Replacements in a minibinder against a thioredoxin-like domain

The target was a thioredoxin-like fold domain-containing protein from an unclassified Planctomycetota bacterium. The site comprised the strand residues Val20 to Asn25 and Thr43 to Leu47, together with nearby helices and loops, whose sequence context is given below.

The starting minibinder had 66 residues, with three helices and one strand at the interface. All structures and binding effects described here were computed, and none was measured. Each mutant was compared with the template, meaning the best design up to that point. Replacements always refer to the binder, and their contact partners to the target.

Target sequence: MGAVTYPNTAVVDFINKYFVPLQVNLQSDSNLPARHRVFWTPTIVILDTDGIEYYRFYGFLPPDEFIPQLQFGLARMALEKQNFRQAIIELNGIVDKHPKSDIAPEAQYWLAVSEYKSTHNVDILLGAWRKLKKDYPNSIWAKKVSFVKD

Starting binder: QKKDEKEERILRAAEALAGKDPKVRKKFIKLMKKARKKKGKDKPYLVFFNEGNSPFDRLFAAAQKR

This is the structural model for those sequences.
């Protein structure tokens, strides 16, 4: 289990390509867990260059789940900064390369939203949400768009 | 100036992680300055909060080597 994720070449390469990795040892300051709302370790947090948090997740994940979580964090940051072109790139990466990952249904949901925000075309939004219902019918994200007629 | 803007961003990020504790802030400022020279200027931080002796210590070490 640890050996498969750890160190995994694909995970290491993805981290180095897109992030500046930092480690915080919670034993070195007793106030850090409360300050950062860390209730479980490991907690992985994505901050922009100003230190603003955009995404977090926690616990062990195998490489095929860890990488799409990291990519979703990049997408989340792009969305919150209203960079819809970049958000589309990151969300497409998840759906195309990690279609079976647990985050893929949510990625498809926000991909549809990002494409809509970029084009202002309702048919693109509805079409992409119908794809979500088709490809991930048992996901909560498909339920969130259940109002969309097939 | 240009130096002041880059320094301000690092100081803000360090304060976000450490608050105003001067010892912890100084540690993060040093780490962030070193990491920025090595890894690139515009990449977001990926912060691993852990207790040590975890499988993620080896992941972090491997990422630092490359």
């Amino acid at each position: 289990m640890g050996a498969v994720t750890y160190p995994n070449t694909a995970v290491v390469d993805f981290i180095n390509k897109y992030f500046v990795p930092l480690q915080v040892n919670l034993q070195s300051d007793s106030n850090l867990p409360a300050r950062h709302r860390v209730f479980w370790t490991p907690t992985i947090v994505i901050l922009d260059t100003d230190g603003i948090e955009y995404y977090r997740f926690y616990g062990f994940l195998p490489p095929d789940e860890f990488i799409p979580q990291l990519q979703f964090g990049l997408a989340r940051m792009a969305l919150e900064k209203q960079n819809f072109r970049q958000a589309i790139i990151e969300l497409n990466g998840i759906v195309d390369k990690h279609p079976k990952s647990d985050i893929a249904p949510e990625a498809q949901y926000w991909l549809a939203v990002s494409e809509y925000k970029s084009t202002h075309n309702v048919d693109i939004l509805l079409g992409a949400w119908r794809k979500l219902k088709k490809d991930y019918p048992n996901s909560i994200w498909a339920k969130k768009v259940s109002f969309v007629k097939d | 100036q240009k130096k002041d803007e880059k320094e301000e961003r690092i100081l803000r990020a360090a304060e976000a992680l450490a608050g105003k504790d001067p010892k912890v802030r100084k540690k993060f400022i040093k780490l962030m300055k070193k990491a920025r020279k090595k890894k690139g200027k515009d990449k977001p931080y990926l912060v691993f909060f852990n207790e040590g002796n975890s499988p993620f210590d080896r992941l972090f070490a491997a990422a630092q080597k490359r």

1. E51A/R58K. Binder Glu51, in a loop, lay against target Thr41 and made a backbone hydrogen bond to Gln27, while Arg58 in helix 3 grazed Tyr6 and Pro7. The pair was predicted to be neutral, and the template was retained. Ala51 kept the hydrogen bond and rested on Gln27, and Lys58 remained peripheral, suggesting that neither original side chain contributed much.

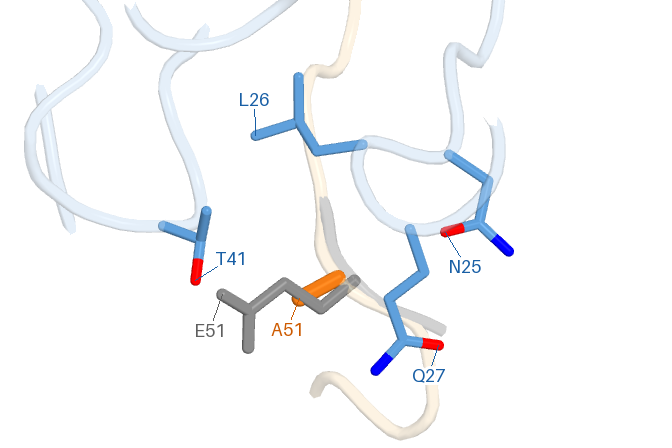
E51A near target Gln27 and Thr41, with the old side chain gray, the new one orange and target residues blue. Only one of the repeated predictions is pictured each time, with dashes for its possible hydrogen bonds; the description keeps to bonds found in a majority of the models.

2. F60Y/R66Q. Phe60 in helix 3 covered target Pro21, Leu22 and Gln23, and terminal Arg66 touched Val12 and formed a salt bridge with Asp13. This mutant was predicted to be beneficial and became the template. Tyr60 preserved the aromatic packing, Gln66 hydrogen-bonded to Asp13, and binder Pro55 gained contact with target Phe60. The positive charge seemed dispensable, although neither replacement could be credited alone.

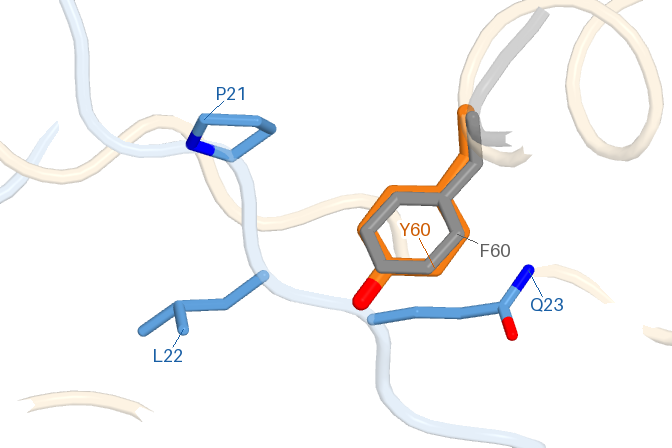
F60Y beside target Pro21, Leu22 and Gln23.

3. Y45R/F49H/N50S. All three lay in the binder strand. Tyr45 contacted target Val20, Leu22 and Leu47 to Thr49; Phe49 contacted Val24, Leu26, His36, Val38, Thr43 and Val45; and Asn50 paired through its backbone with Val24 and Leu26. The combination was predicted to be deleterious. Arg45 lost Val20, Leu47 and Asp48 packing, His49 kept only Leu26 and Thr43, and Ser50 lost the Leu26 bond. Reduced coverage of the hydrophobic strand surface was a plausible cause.

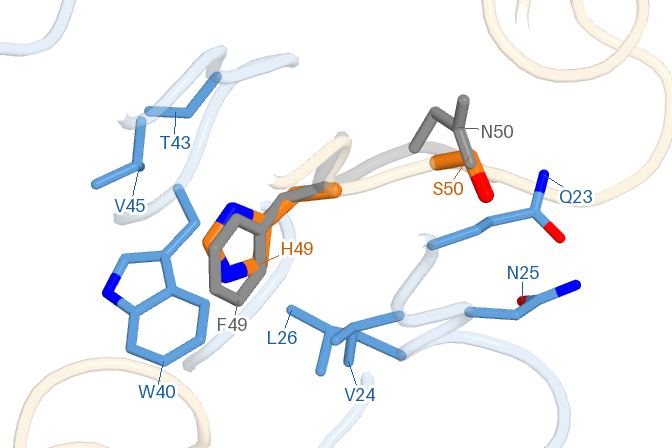
F49H and N50S with target Val24, Leu26, Thr43 and Val45.

4. K27M/N50G/Q66H. Lys27 in helix 2 formed a salt bridge with target Asp29, Asn50 paired with Val24 and Leu26, and Gln66 bonded to Asp13. The effect was predicted to be deleterious. Met27 only skimmed Ser28 and Leu32, and His66 touched Val12 and Asn16 without the Asp13 bond. Gly50 kept its pairing, but glycine's flexibility may have compounded the loss of polar contacts.

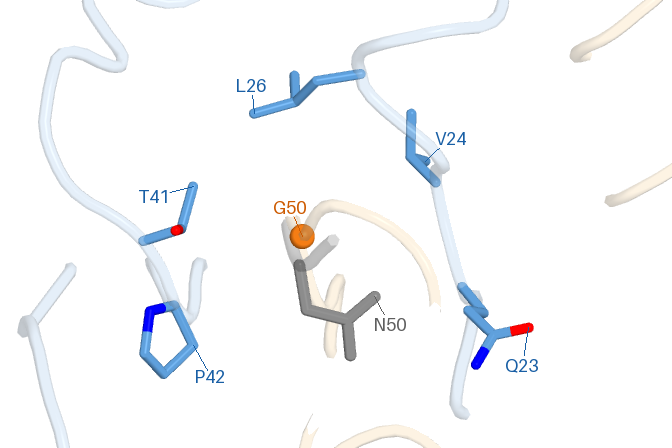
N50G near target Gln23, Val24 and Leu26.

5. F28M/L46T/F49Y. Phe28 in helix 2 rested on target Leu22 and Val24. In the strand, Leu46 nestled among Ile15, Phe19, Ile44, Ile46 and Leu70, and Phe49 covered the patch around Leu26. Together these replacements were predicted to be strongly deleterious. Tyr49 reproduced the old contacts, but Met28 merely brushed Gln23 and Thr46 packed only against Phe19 and Pro21. Short, polar threonine probably left the hydrophobic pocket underfilled.

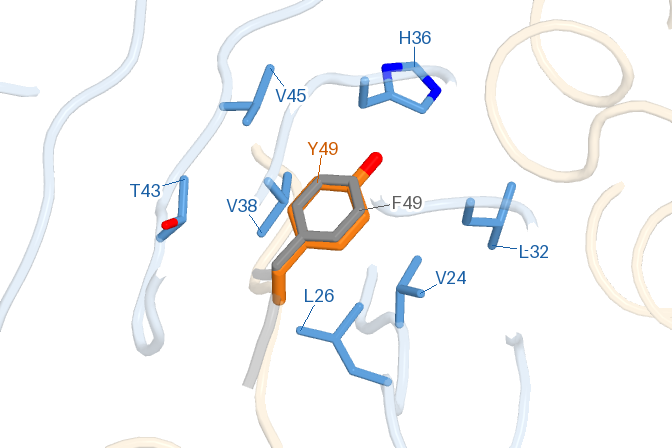
F49Y among target Val24, Leu26, His36, Val38, Thr43 and Val45.

6. F48S/Q66Y. Phe48, in the strand, lay against target Gln23, Ile44 and Phe66, while Gln66 engaged Val12 and Asp13. The mutant was predicted to be deleterious. Ser48 retained only backbone bonds to Leu22 and Val24, and Tyr66 found no stable partner. Strand pairing apparently could not make up for the missing side-chain contacts.

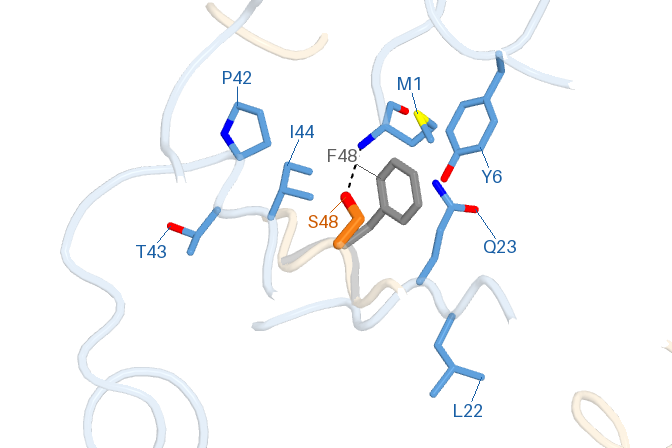
F48S near target Leu22, Gln23 and Ile44.

7. R12M/A16M/P44G. In helix 1, Arg12 formed a salt bridge with target Asp50, and Ala16 touched Gly51 and bonded through its backbone to Arg35. Pro44, just before the strand, contacted Phe19 and Met77. This set was predicted to be deleterious. Met12 had no lasting contact, Met16 bonded to His36 instead, and Gly44 kept only its backbone bond to Val20. Removing the proline ring may have cost both packing and rigidity.

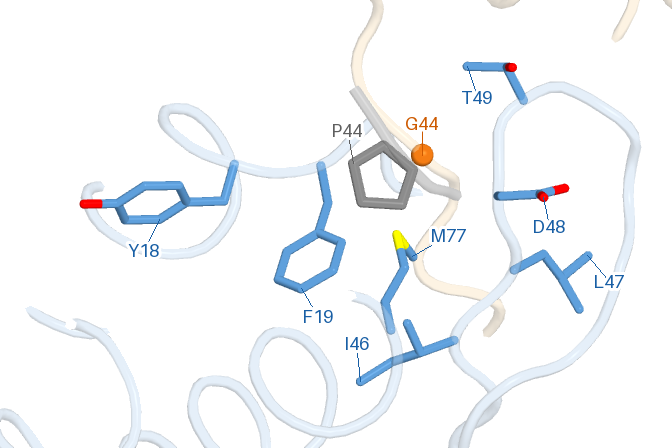
P44G beside target Phe19 and Met77.

8. E15D/R36Q/L59V. Glu15 in helix 1 made a backbone bond to target Arg35, Arg36 in helix 2 grazed Val20 and Thr49, and Leu59 in helix 3 contacted Tyr6, Val11, Ile15 and Phe66. The outcome was predicted to be deleterious. Asp15 and Gln36 behaved like their predecessors, whereas Val59 only just reached Val11, Val12 and Ile15. Valine was probably too short for this hydrophobic recess.

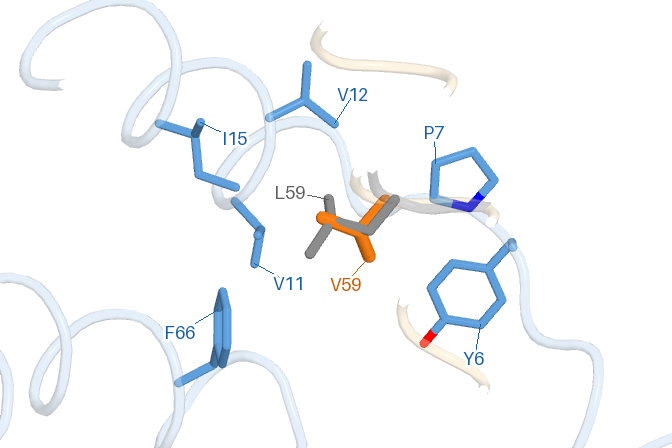
L59V with target Tyr6, Val11, Ile15 and Phe66.

9. A18E/F48V. Ala18 in helix 1 lightly touched target Leu32 and Arg35, and Phe48 packed against Gln23, Ile44 and Phe66. The pair was predicted to be strongly deleterious. Glu18 made no persistent contact, and Val48 kept only the backbone pairing. Although hydrophobic and well suited to strands, valine seemed unable to fill the space left by the ring.

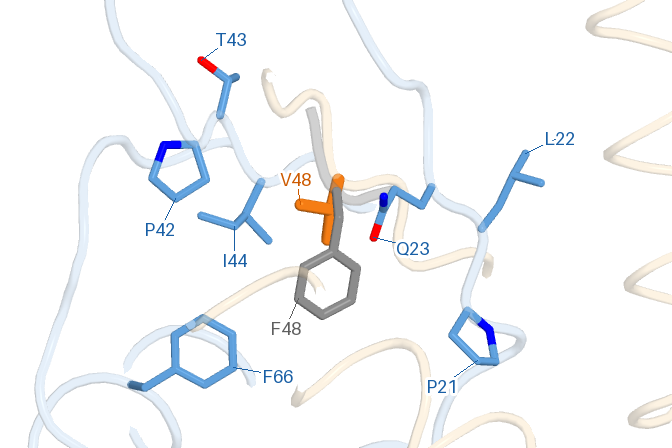
F48V near target Gln23, Ile44 and Phe66.

10. R9T/F48Y/Y60S. Arg9 in helix 1 bonded to target Thr49 and formed a salt bridge with Asp50, Phe48 reached Ile44 and Phe66, and Tyr60 covered Pro21 to Gln23. These replacements were predicted to be highly deleterious. Thr9 scarcely met its partners, and Ser60 only brushed Thr5. Tyr48 kept Gln23 and Ile44 but exchanged Phe66 for Pro42. Loss of the ring at position 60, or a hydroxyl in nonpolar surroundings at 48, could have been responsible.

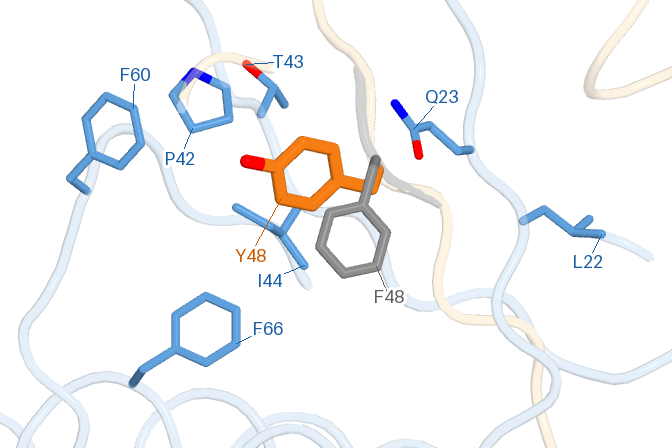
F48Y among target Gln23, Pro42, Ile44 and Phe66.

11. R12K/K43R/A63E. Arg12 paired with target Asp50, and loop residue Lys43 bonded to the backbone of Asn16 and Lys17. Ala63 in helix 3 touched Pro21 and made a backbone bond to Asn16. The mutant was predicted to be deleterious. Arg43 preserved the lysine's contacts, but Lys12 touched Asp50 without a salt bridge and Glu63 disengaged. A larger, charged residue may have fitted poorly beside Pro21.

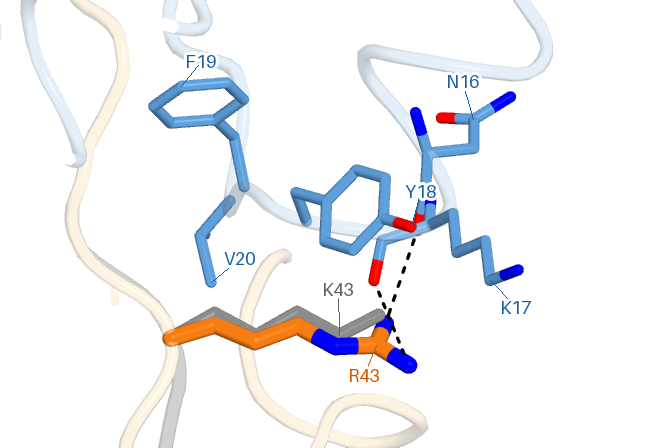
K43R alongside target Asn16 to Val20.

12. R9K/R12A/N50S. Both arginines formed salt bridges with target Asp50, Arg9 also bonded to Thr49, and Asn50 paired with Val24 and Leu26. The changes were predicted to be deleterious. Lys9 kept its salt bridge but not the Thr49 bond, Ala12 hardly reached Asp50, and Ser50 remained paired. Binder Phe28 and Ala63 also lost target Leu22 and Pro21, respectively, so the cost may have been spread across the interface.

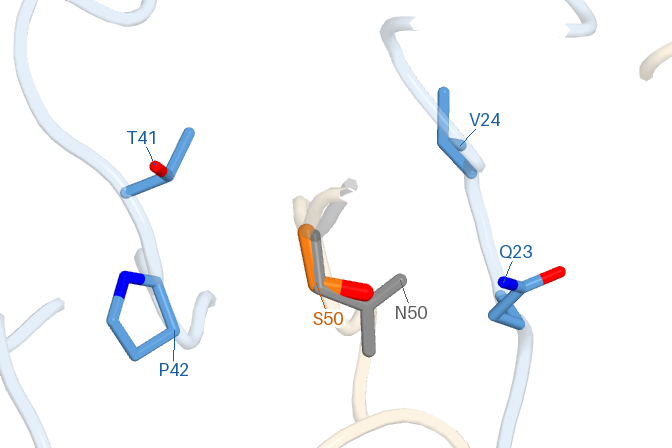
N50S near target Gln23 and Val24.

13. M32R/P44R/R58Q. Met32 in helix 2 grazed target Leu22, Pro44 lay on Phe19 and Met77, and Arg58 skimmed Tyr6 and Pro7. The combination was predicted to be strongly deleterious. Gln58 lost contact, yet Arg32 bonded to the Thr49 backbone, and Arg44 added Tyr18, Asp48 and Leu74. The contacts did not explain the result, though placing charges against largely nonpolar surfaces may have been costly.

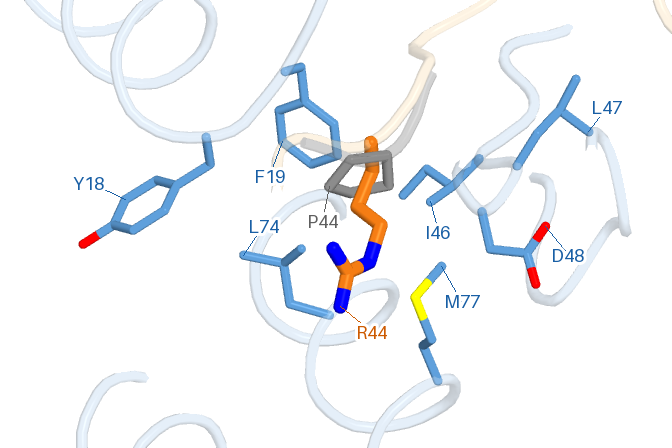
P44R with target Phe19, Asp48, Leu74 and Met77.

14. A13N/N50V/R58A. Ala13 in helix 1 touched target Asp50, Asn50 offered only backbone pairing, and Arg58 grazed Tyr6 and Pro7. This mutant was predicted to be beneficial and replaced the template. Asn13 bonded to the Thr49 backbone, and Ala58 stayed peripheral. Val50 kept the pairing and added packing against Gln23 and Asn25, which serine and glycine had not done. Its branched, strand-favoring side chain may have helped, and the gain came despite loss of the Arg12 salt bridge.

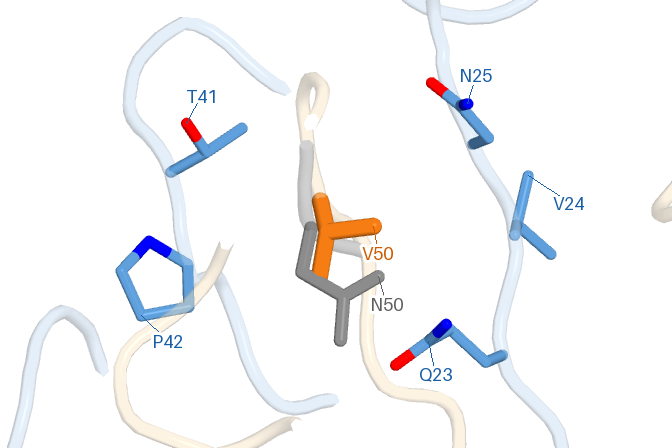
N50V beside target Gln23, Val24 and Asn25.

15. R9Y/F28L/F56N. Arg9 formed a salt bridge with target Asp50, and Phe28 covered Leu22 and Val24. Phe56 in helix 3 sat among target Tyr6, Pro42, Ile44, Phe60 and Phe66. The effect was predicted to be severely deleterious. Tyr9 still touched Asp50, but Leu28 only brushed Val24 and Asn56 had no stable partner. Withdrawing aromatic rings from these hydrophobic patches was the likeliest cause.

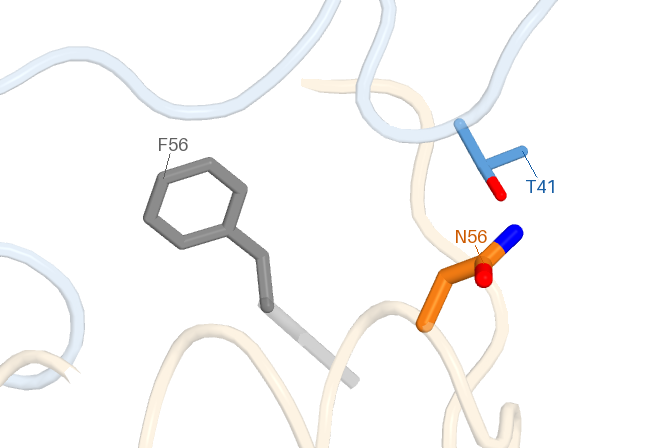
F56N near target Thr41, with the old binder laid onto the new pose.

16. V47E/F48V. In the middle of the strand, Val47 contacted target Val24 and Leu47 and paired with Val45, while Phe48 reached Gln23, Ile44 and Phe66. The pair was predicted to be strongly deleterious. No binding arrangement could be modelled reliably, so new contacts could not be assigned. A charge on the hydrophobic surface, combined with loss of the ring, plausibly disrupted the strand pairing.

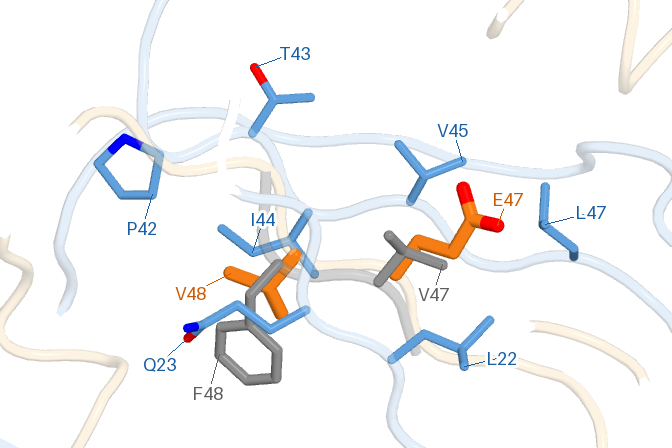
F48V and V47E with target Leu22, Ile44, Val45 and Leu47.

17. L31Q/D42N/F49H. Leu31 in helix 2 touched target Leu22, loop residue Asp42 grazed Thr49, and Phe49 covered the patch around Leu26. These replacements were predicted to be beneficial and were carried forward. Gln31 kept Leu22 and added a hydrogen bond to the Gln23 backbone, a possible source of the gain, while Asn42 remained marginal. His49 held Val24, Leu26 and Thr43 but lost His36, Val38 and Val45. Histidine was thus tolerated here, suggesting that mutant 3 might have suffered from its other replacements. The Arg9 salt bridge also disappeared.

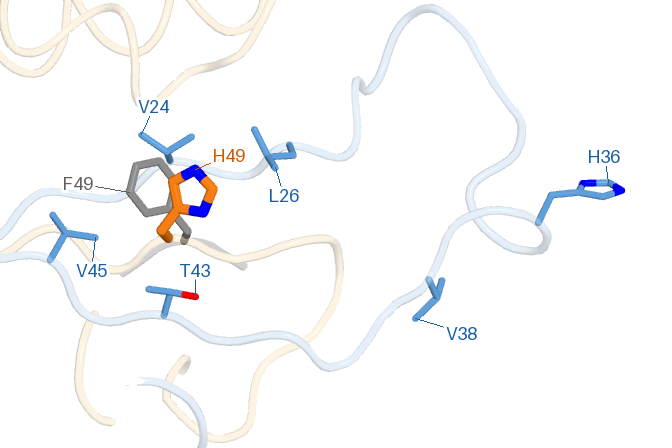
F49H among target Val24, Leu26, His36, Val38, Thr43 and Val45.

18. D21N/V24L. Loop residue Asp21 hydrogen-bonded to target Ser28, and Val24 in helix 2 rested against the same serine. The mutant was predicted to be deleterious. Asn21 only skimmed Ser28 and Asp29, and Leu24 made slight contact with target Gln23 and Val24. Even these conservative replacements seemed to loosen the hold on the Ser28 loop.

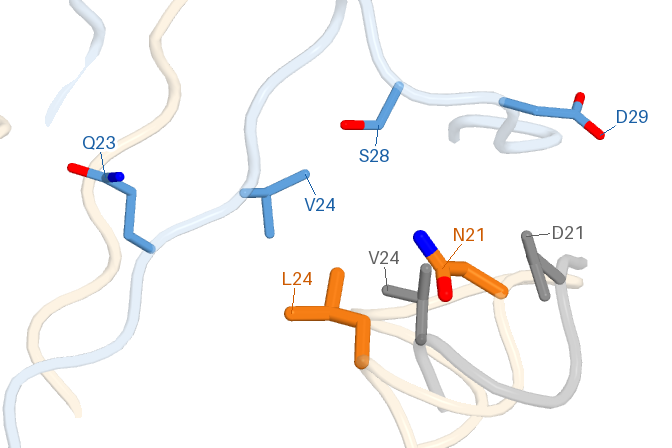
V24L and D21N near target Gln23, Val24, Ser28 and Asp29, with the old binder laid onto the new pose.

The best design was mutant 17, which carried A13N/L31Q/D42N/F49H/N50V/R58A/F60Y/R66Q. It was predicted to bind far better than the starting binder, and its interface was modelled with confidence.

Final binder: QKKDEKEERILRNAEALAGKDPKVRKKFIKQMKKARKKKGKNKPYLVFHVEGNSPFDALYAAAQKQ

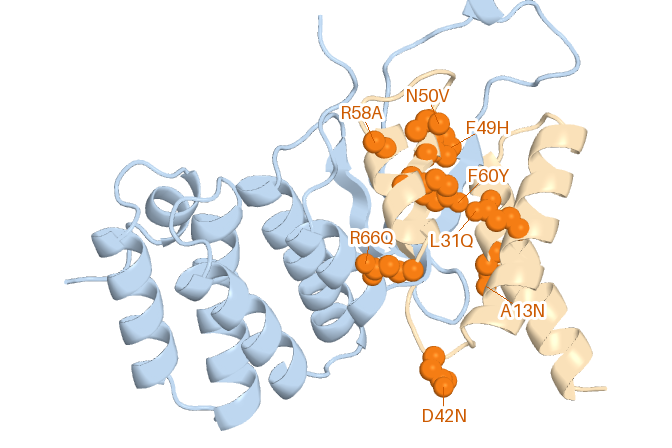
The final complex, with the target pale blue, the binder pale orange and side chains differing from the start as orange spheres.

The predictions favored a binder strand, positions 44 to 50, paired with both target strands and covered in mostly hydrophobic side chains. Because replacements were always combined, preferences at single positions were inferred. The favored residues were proline at 44 against target Phe19 and Met77, tyrosine at 45 over Val20 and Leu22, leucine at 46 in the Ile15 pocket, valine at 47 against Leu47, phenylalanine at 48 against Ile44, and valine at 50 beside Gln23 and Asn25. Position 49 accepted phenylalanine or histidine.

Around the strand, the models favored aromatic rings at binder positions 28, 56 and 60, leucine at 59 and alanine at 63. Hydrogen-bonding side chains suited the margins: Asn13, Asp21, Gln31 and Gln66 reached target Asp50, Ser28, Gln23 and Asp13, respectively, whereas salt bridges to Asp50 appeared dispensable. The predictions argued against shrinking the large hydrophobic side chains, placing glycine at 44 or 50, or introducing charge at 44, 45, 47 or 63.